# Fitting a nanobody to a SelB winged-helix protein

The target is a Clostridia protein containing the fourth winged-helix domain of elongation factor SelB. The site is mostly helical, with hydrophobic side chains among charged ones.

Target sequence: MLKTRILEKNCYEEAKKLIYDYIKKNGSITAAQWRDLLNTSRKYAVALLENFDSIKLTKRIDDKRVLQD

Starting nanobody: QVQLVESGGGLVQTGDSLRLSCAASGRDGIIFIMGWFRQAPGKERELVAAISWIRGETYYADFAKGRFTISRDNAKNMLYLRMSSLKPEDTAVYYCAAAVLTIIGGLPVDYDYWGQGTQVTVSS

Predicted complex (target, then binder):
């Protein structure tokens, strides 16, 4: 049925768009900035950043992430 | 885990206003969308309104446009639905729902969480 269609959006794809847009605008993002943007715990914010590193969306440089070309 | 608790339902008369609240607790995962659904007796559960938790963008079912307003308070993890110009047809159990992203073993996983519902009854 269609009762949950709006909630079937791909949250992971939205998360990728969010971090991409943020870094394009600001140059980089810290784990704390990402945590606050997502309104979540540091644990989940860092776990998602590590996933983004693993798929080569982002690259960790010291305490920041930048987009990986 | 995310837990959702609705409140604010009750018996009101046609034309009245009512504000529903949903408290989200737990920080297991990342909330991306929250919304209100309703289910009247003998009918299927239907979307009322939804809001992007991060961006604040809103969506409304046609029957809700102009009468209902969804809003959020990210600092308090609260979701609201202000209902005005209520009609007997709005009588239903109203459910809070959340679309959440979590990471399990390095893999992103989407979950939907649902509250237990709050009854809204609109008398003529």
């Amino acid at each position: 049925m269609l009762k949950t269609r709006i909630l079937e959006k791909n949250c992971y794809e939205e998360a990728k768009k969010l971090i991409y847009d943020y870094i394009k605008k600001n140059g980089s993002i810290t784990a704390a900035q990402w945590r606050d943007l997502l309104n979540t715990s540091r644990k989940y914010a860092v776990a998602l950043l590590e996933n983004f590193d693993s798929i080569k969306l982002t690259k960790r440089i010291d305490d920041k992430r930048v987009l990986q070309d | 885990q995310v837990q959702l608790v609705e409140s604010g339902g009750g018996l009101v008369q046609t034309g009245d206003s009512l504000r529903l609240s949903c408290a989200a607790s737990g920080r297991d995962g990342i909330i991306f969308i929250m919304g209100w659904f309703r289910q009247a007796p003998g009918k299927e559960r239907e979307l009322v309104a939804a809001i992007s938790w991060i961006r604040g963008e809103t969506y409304y079912a046609d029957f809700a446009k102009g009468r209902f307003t969804i809003s959020r308070d990210n600092a308090k993890n609260m979701l609201y639905l202000r209902m005005s110009s209520l009609k007997p047809e709005d009588t239903a159990v109203y459910y809070c729902a959340a679309a959440v992203l979590t990471i399990i073993g390095g893999l992103p996983v989407d979950y939907d969480y649902w509250g237990q519902g709050t009854q809204v009854t609109v008398s003529s």

The site includes target L7, C11, Y12, E14 and L18, the loop from N39 to S41, and a helical face bearing Y44, A47, L48 and N51. Numbering runs sequentially along each chain rather than by an antibody scheme.

All structures and binding outcomes here are computed, not measured. Each design makes swaps in the parent, the best nanobody so far.

## F to V at position 32

In the binder's first loop, CDR1, F32 rests against target C11, E14 and A15. If you swap it for valine, predicted binding goes up, and this design becomes the parent. V32 keeps C11 and E14, while binder A50 reaches target L7. The smaller side chain may let the nanobody settle closer.

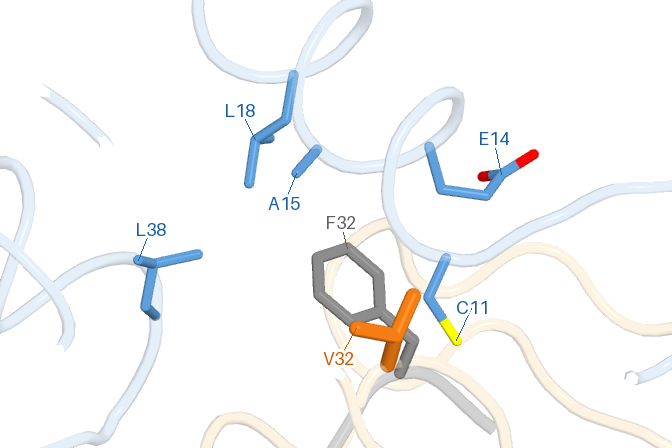
F to V at position 32, with the old side chain gray, the new one orange, and target residues including C11, E14 and A15 blue. Only one of the repeated predictions is pictured each time, with dashes for its possible hydrogen bonds; some don't hold up in repeat predictions, and the text doesn't count them.

## A to I at position 99, D to N at 110, D to V at 112

In CDR3, A99 touches target T4, D110 hydrogen-bonds to target C11's backbone, and D112 grazes target K3. Set against the parent, this design is predicted to bind better, and all three swaps carry forward. I99 meets target L7, E8 and C11, and N110 and V112 also contact E8. Added packing and less negative charge near that glutamate may both help.

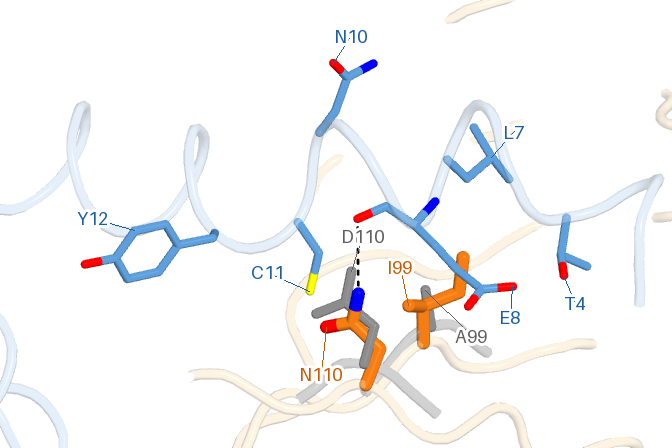
D to N at 110 and A to I at 99, beside target T4, L7, E8 and C11.

## I to V at position 30, V to T at 32, A to L at 50

Binder I30 lies against target L38, T40, Y44 and L48, V32 against C11 and E14, and A50 against L7. Predicted affinity worsens sharply. V30 loses Y44 and L48, T32 loses E14, and L50 finds no new partner. Thinner CDR1 packing is a plausible cause.

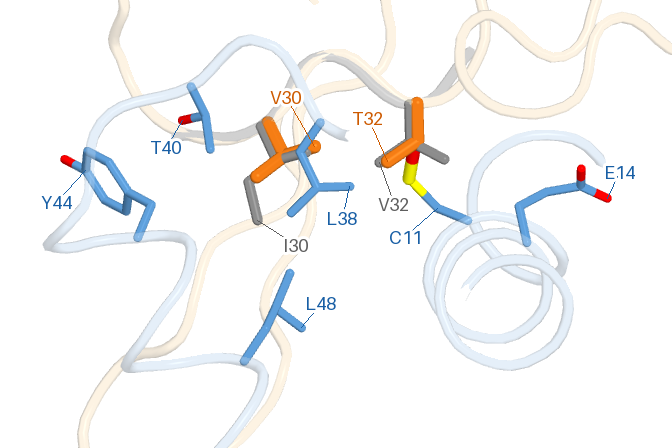
I to V at 30 and V to T at 32, beside target C11, E14, Y44 and L48.

## R to P at position 55, L to Y at 101, G to A at 106

Binder R55 forms a salt bridge with target E14, L101 touches target Y12 and L48, and G106's backbone hydrogen-bonds to target N51. Under these swaps, modelled binding is far worse. The nanobody cannot be placed reliably, so contacts offer no explanation.

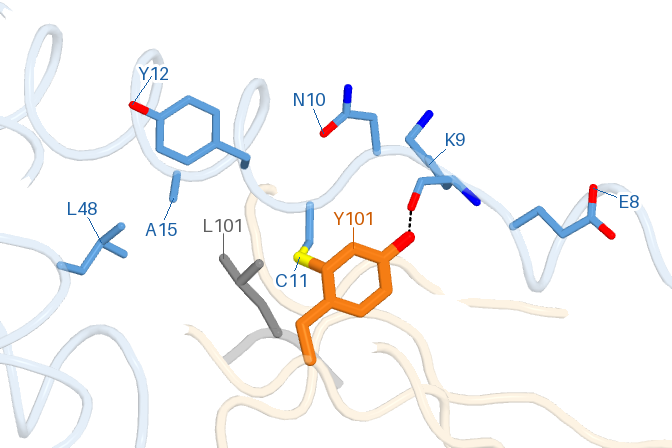
L to Y at 101, beside target C11, Y12 and L48.

## W to M at position 53, I to V at 103

Binder W53 has no lasting contact, while I103 touches target A47, L48 and N51. The predicted verdict is beneficial, making this the new parent. V103 keeps A47 and L48, M53 stays unengaged, and binder N74 gains a backbone hydrogen bond to target N39. Either reduction in size could ease the fit.

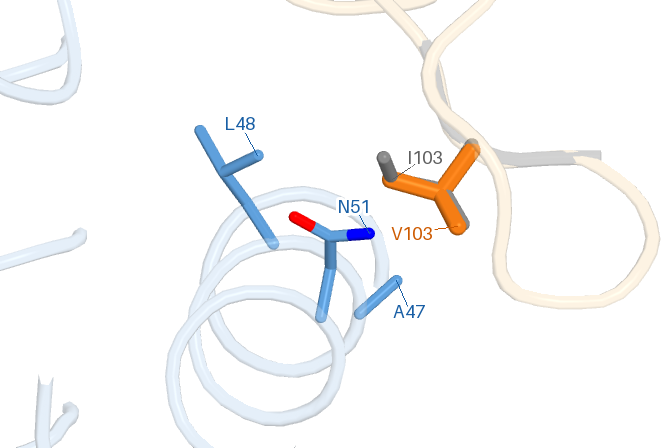
I to V at 103, beside target A47, L48 and N51.

## R to F at position 27, I to Q at 33, L to D at 107

Binder I33 sits against target L7, N10 and C11, while binder R27 and L107 only skim the surface. If you make these swaps, predicted binding goes down. Q33 hydrogen-bonds to target E14 and L7's backbone, but binder R55 loses its bridge to E14. The new bonds may not repay the cost of burying a polar group.

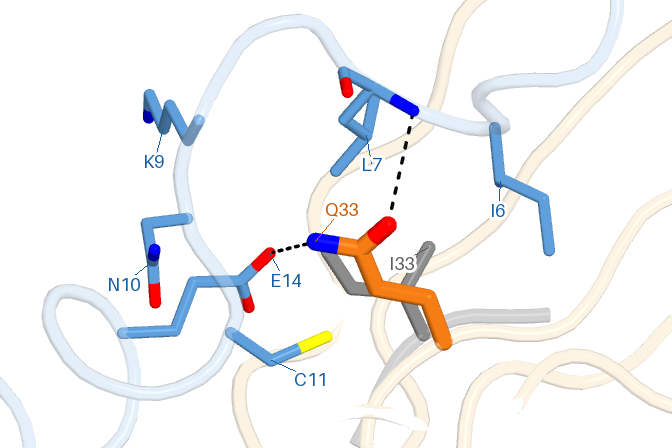
I to Q at 33, beside target L7, C11 and E14.

## R to L at position 55

Binder R55 forms salt bridges with target E14 and D21 and lies against L18 and the like-charged K17. Compared with the parent, the leucine design shows about the same predicted binding, so the parent stays. L55 still touches E14 and L18. Relief from repulsion may offset the lost bridges.

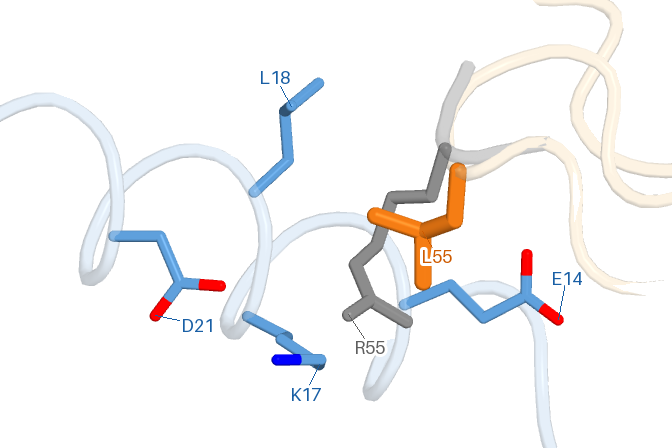
R to L at 55, beside target E14, K17, L18 and D21.

## G to D at position 29, L to F at 101

Binder G29's backbone hydrogen-bonds to target T40, and L101 nestles against target Y12 and L48. Computed affinity falls steeply. D29 now touches target Y44 and F101 adds target C11, but binder I30 and V103 lose L48, and G106 loses its bond to target N51. Extra bulk may displace neighbouring loops.

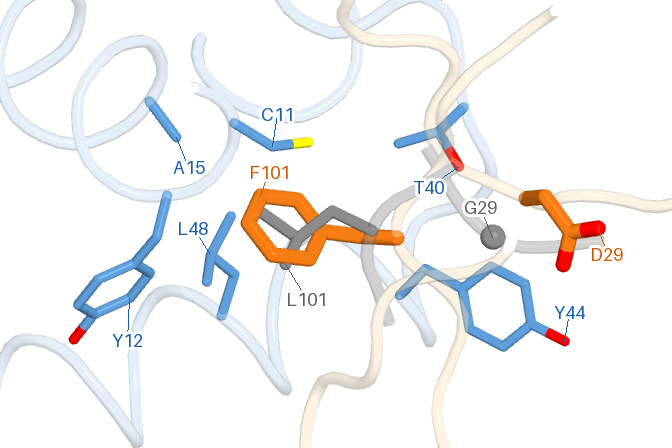
L to F at 101 and G to D at 29, beside target Y12, T40, Y44 and L48.

## I to A at position 33, R to G at 55

Binder I33 covers target L7, N10 and C11, and R55 spans target E14, K17, L18 and D21. With both trimmed, predicted binding is much worse. A33 only brushes C11, G55 holds no partner, and binder I54 loses target L38. The interface probably gives up too much packing.

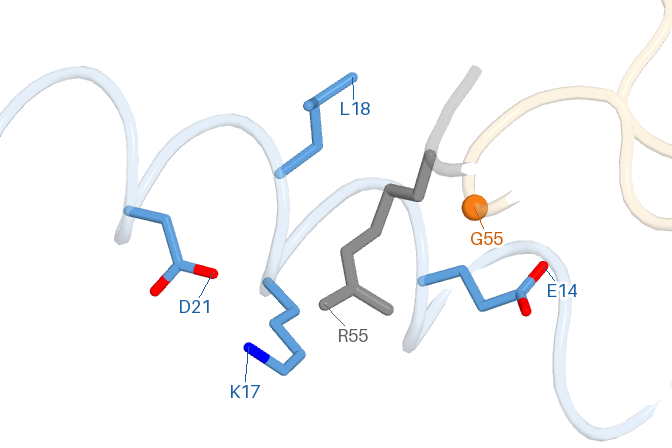
R to G at 55, beside target E14, K17, L18 and D21.

## G to V at position 29, V to L at 103

Binder G29 bonds to target T40, and V103 touches target A47 and L48. The prediction is strongly unfavourable. Both new residues keep those contacts, yet binder I30 loses target L48, and I33 trades target L7 and N10 for K9. Larger side chains may nudge CDR1 out of place.

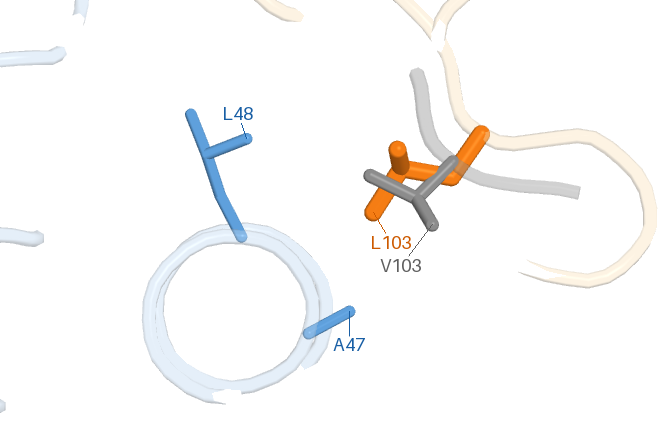
V to L at 103, beside target A47 and L48.

## I to F at position 33, I to R at 99, L to T at 107

Binder I33 and I99 share target L7 and C11, while L107 grazes target N51. If you make all three swaps, predicted binding stays roughly put, and the parent is kept. F33 reaches target I6, K9, C11 and E14, and R99 bonds to the target backbone at L7 and K9. T107 has no stable contact. The gains may be cancelled by binder N110 and V112 losing contacts with target E8.

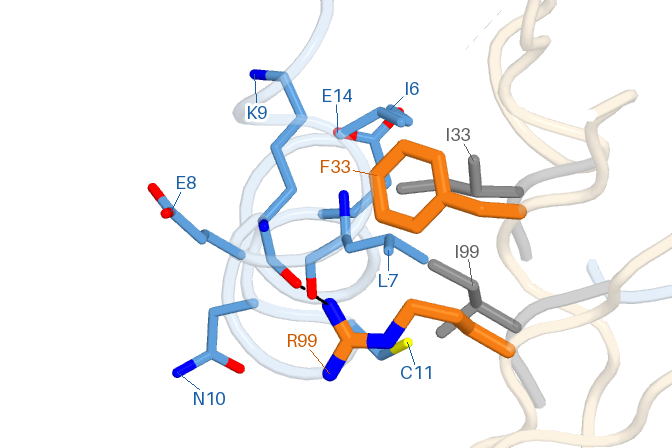
I to R at 99 and I to F at 33, beside target I6, L7, K9 and C11.

## S to G at position 52

In CDR2, S52 hydrogen-bonds to target E14. Set against the parent, the glycine design has far inferior predicted binding. The bond disappears, binder V32 also loses E14, and I30 loses target Y44 and L48. The serine probably helps position the wider interface, and glycine may also loosen the loop.

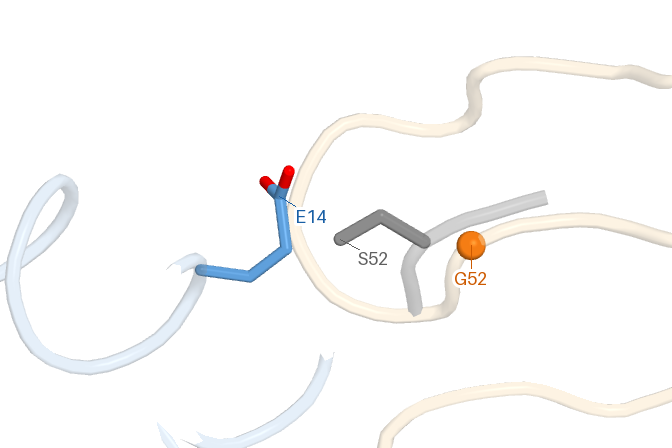
S to G at 52, beside target E14.

## P to D at position 108

Binder P108 leans on target Y12. Expected affinity drops sharply. D108 finds no lasting partner. Proline likely supplies both loop rigidity and a nonpolar face for the aromatic ring, and aspartate offers neither.

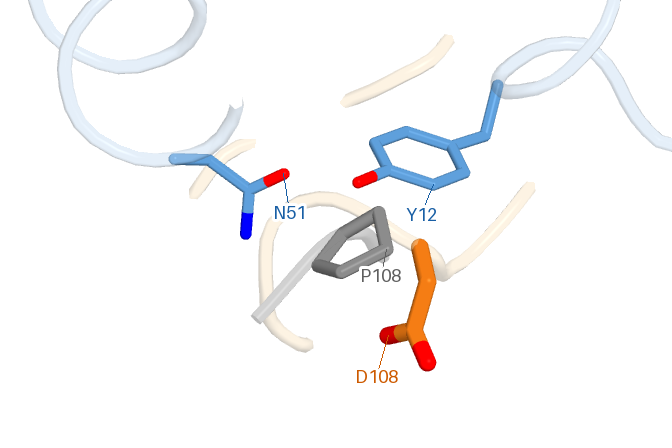
P to D at 108, beside target Y12 and N51.

## R to H at position 27

Binder R27 lightly brushes target T40, S41 and Y44. Under this swap, modelled binding is essentially unaffected, and the parent stands. H27 makes no persistent contact and other contacts hold, suggesting that this position contributes little.

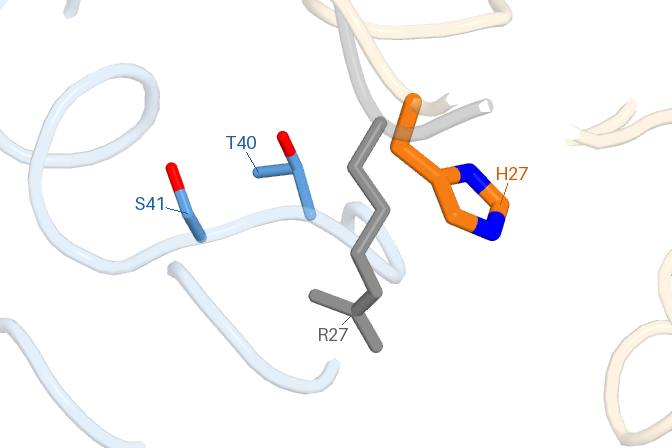
R to H at 27, beside target T40 and S41.

## V to A at position 32, L to Y at 101, V to I at 112

Binder V32 touches target C11 and E14, L101 touches Y12 and L48, and V112 touches E8. The computed verdict is heavily detrimental. No dependable binding arrangement emerges. Both designs with Y101 share this result, which casts suspicion on the tyrosine without isolating it.

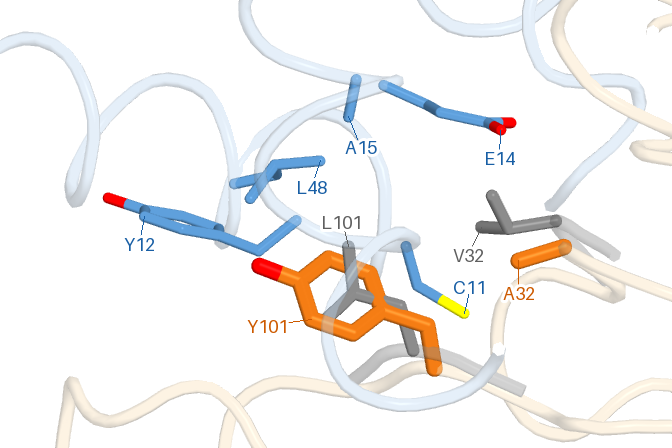
L to Y at 101 and V to A at 32, beside target C11, Y12, E14 and L48.

## A to L at position 50, I to M at 54

Binder A50 meets target L7, and I54 fits among target E14, A15, L18 and L38. Make these swaps and predicted binding goes down. Both residues keep their partners, but binder I33 loses target N10 and R55 loses E14. The changed shapes may disturb their neighbours.

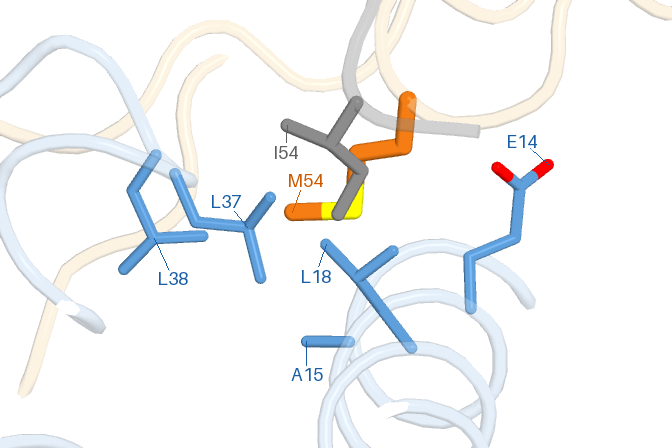
I to M at 54, beside target E14, A15, L18 and L38.

## R to F at position 27, S to H at 52

Binder R27 skims target T40, S41 and Y44, while S52 bonds to target E14. Next to the parent, this design is predicted to bind far more weakly. F27 is unengaged and H52 still bonds to E14, but the nanobody shifts, and its I30 loses target Y44 and L48. Histidine may be too large to make that bond from the original position.

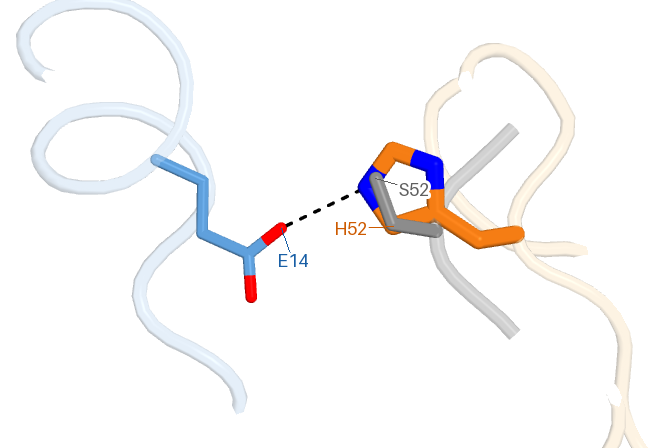
S to H at 52, beside target E14.

## What this target wants

The best design carries F to V at position 32, W to M at 53, A to I at 99, I to V at 103, D to N at 110 and D to V at 112. It is predicted to bind far better than the start, with a confidently modelled interface.

Final nanobody: QVQLVESGGGLVQTGDSLRLSCAASGRDGIIVIMGWFRQAPGKERELVAAISMIRGETYYADFAKGRFTISRDNAKNMLYLRMSSLKPEDTAVYYCAAIVLTVIGGLPVNYVYWGQGTQVTVSS

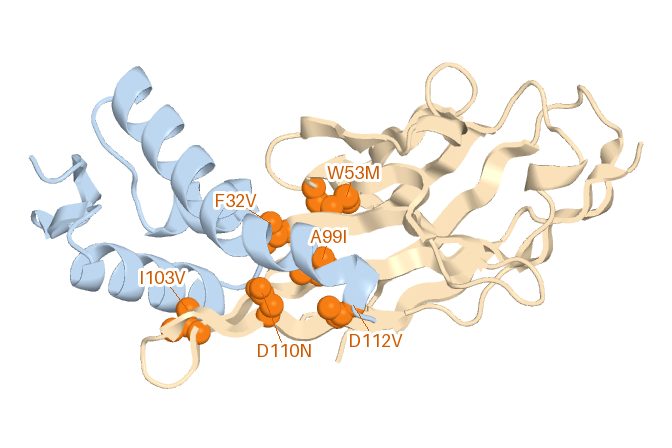
The final complex, with the target pale blue, the binder pale orange and side chains that differ from the start as orange spheres.

The predictions favor compact hydrophobic side chains. Binder V32, I33 and I99 surround target C11, I54 covers target L18 and L38, and I30, L101 and V103 converge on target L48. Binder I30 loses its L48 contact in several of the poorest designs. Near target E8, the favored combination has neutral residues at binder positions 110 and 112.

Single swaps give the firmest guidance. They favor valine over phenylalanine at binder position 32, serine at 52 to bond with target E14, and proline at 108 against target Y12. Position 27 tolerates histidine, and 55 tolerates leucine.

Less certainly, because these swaps come in groups, the predictions favor keeping binder G29 and A50 small, avoiding aromatic rings at 101, and not trimming 30, 32 or 33 any further.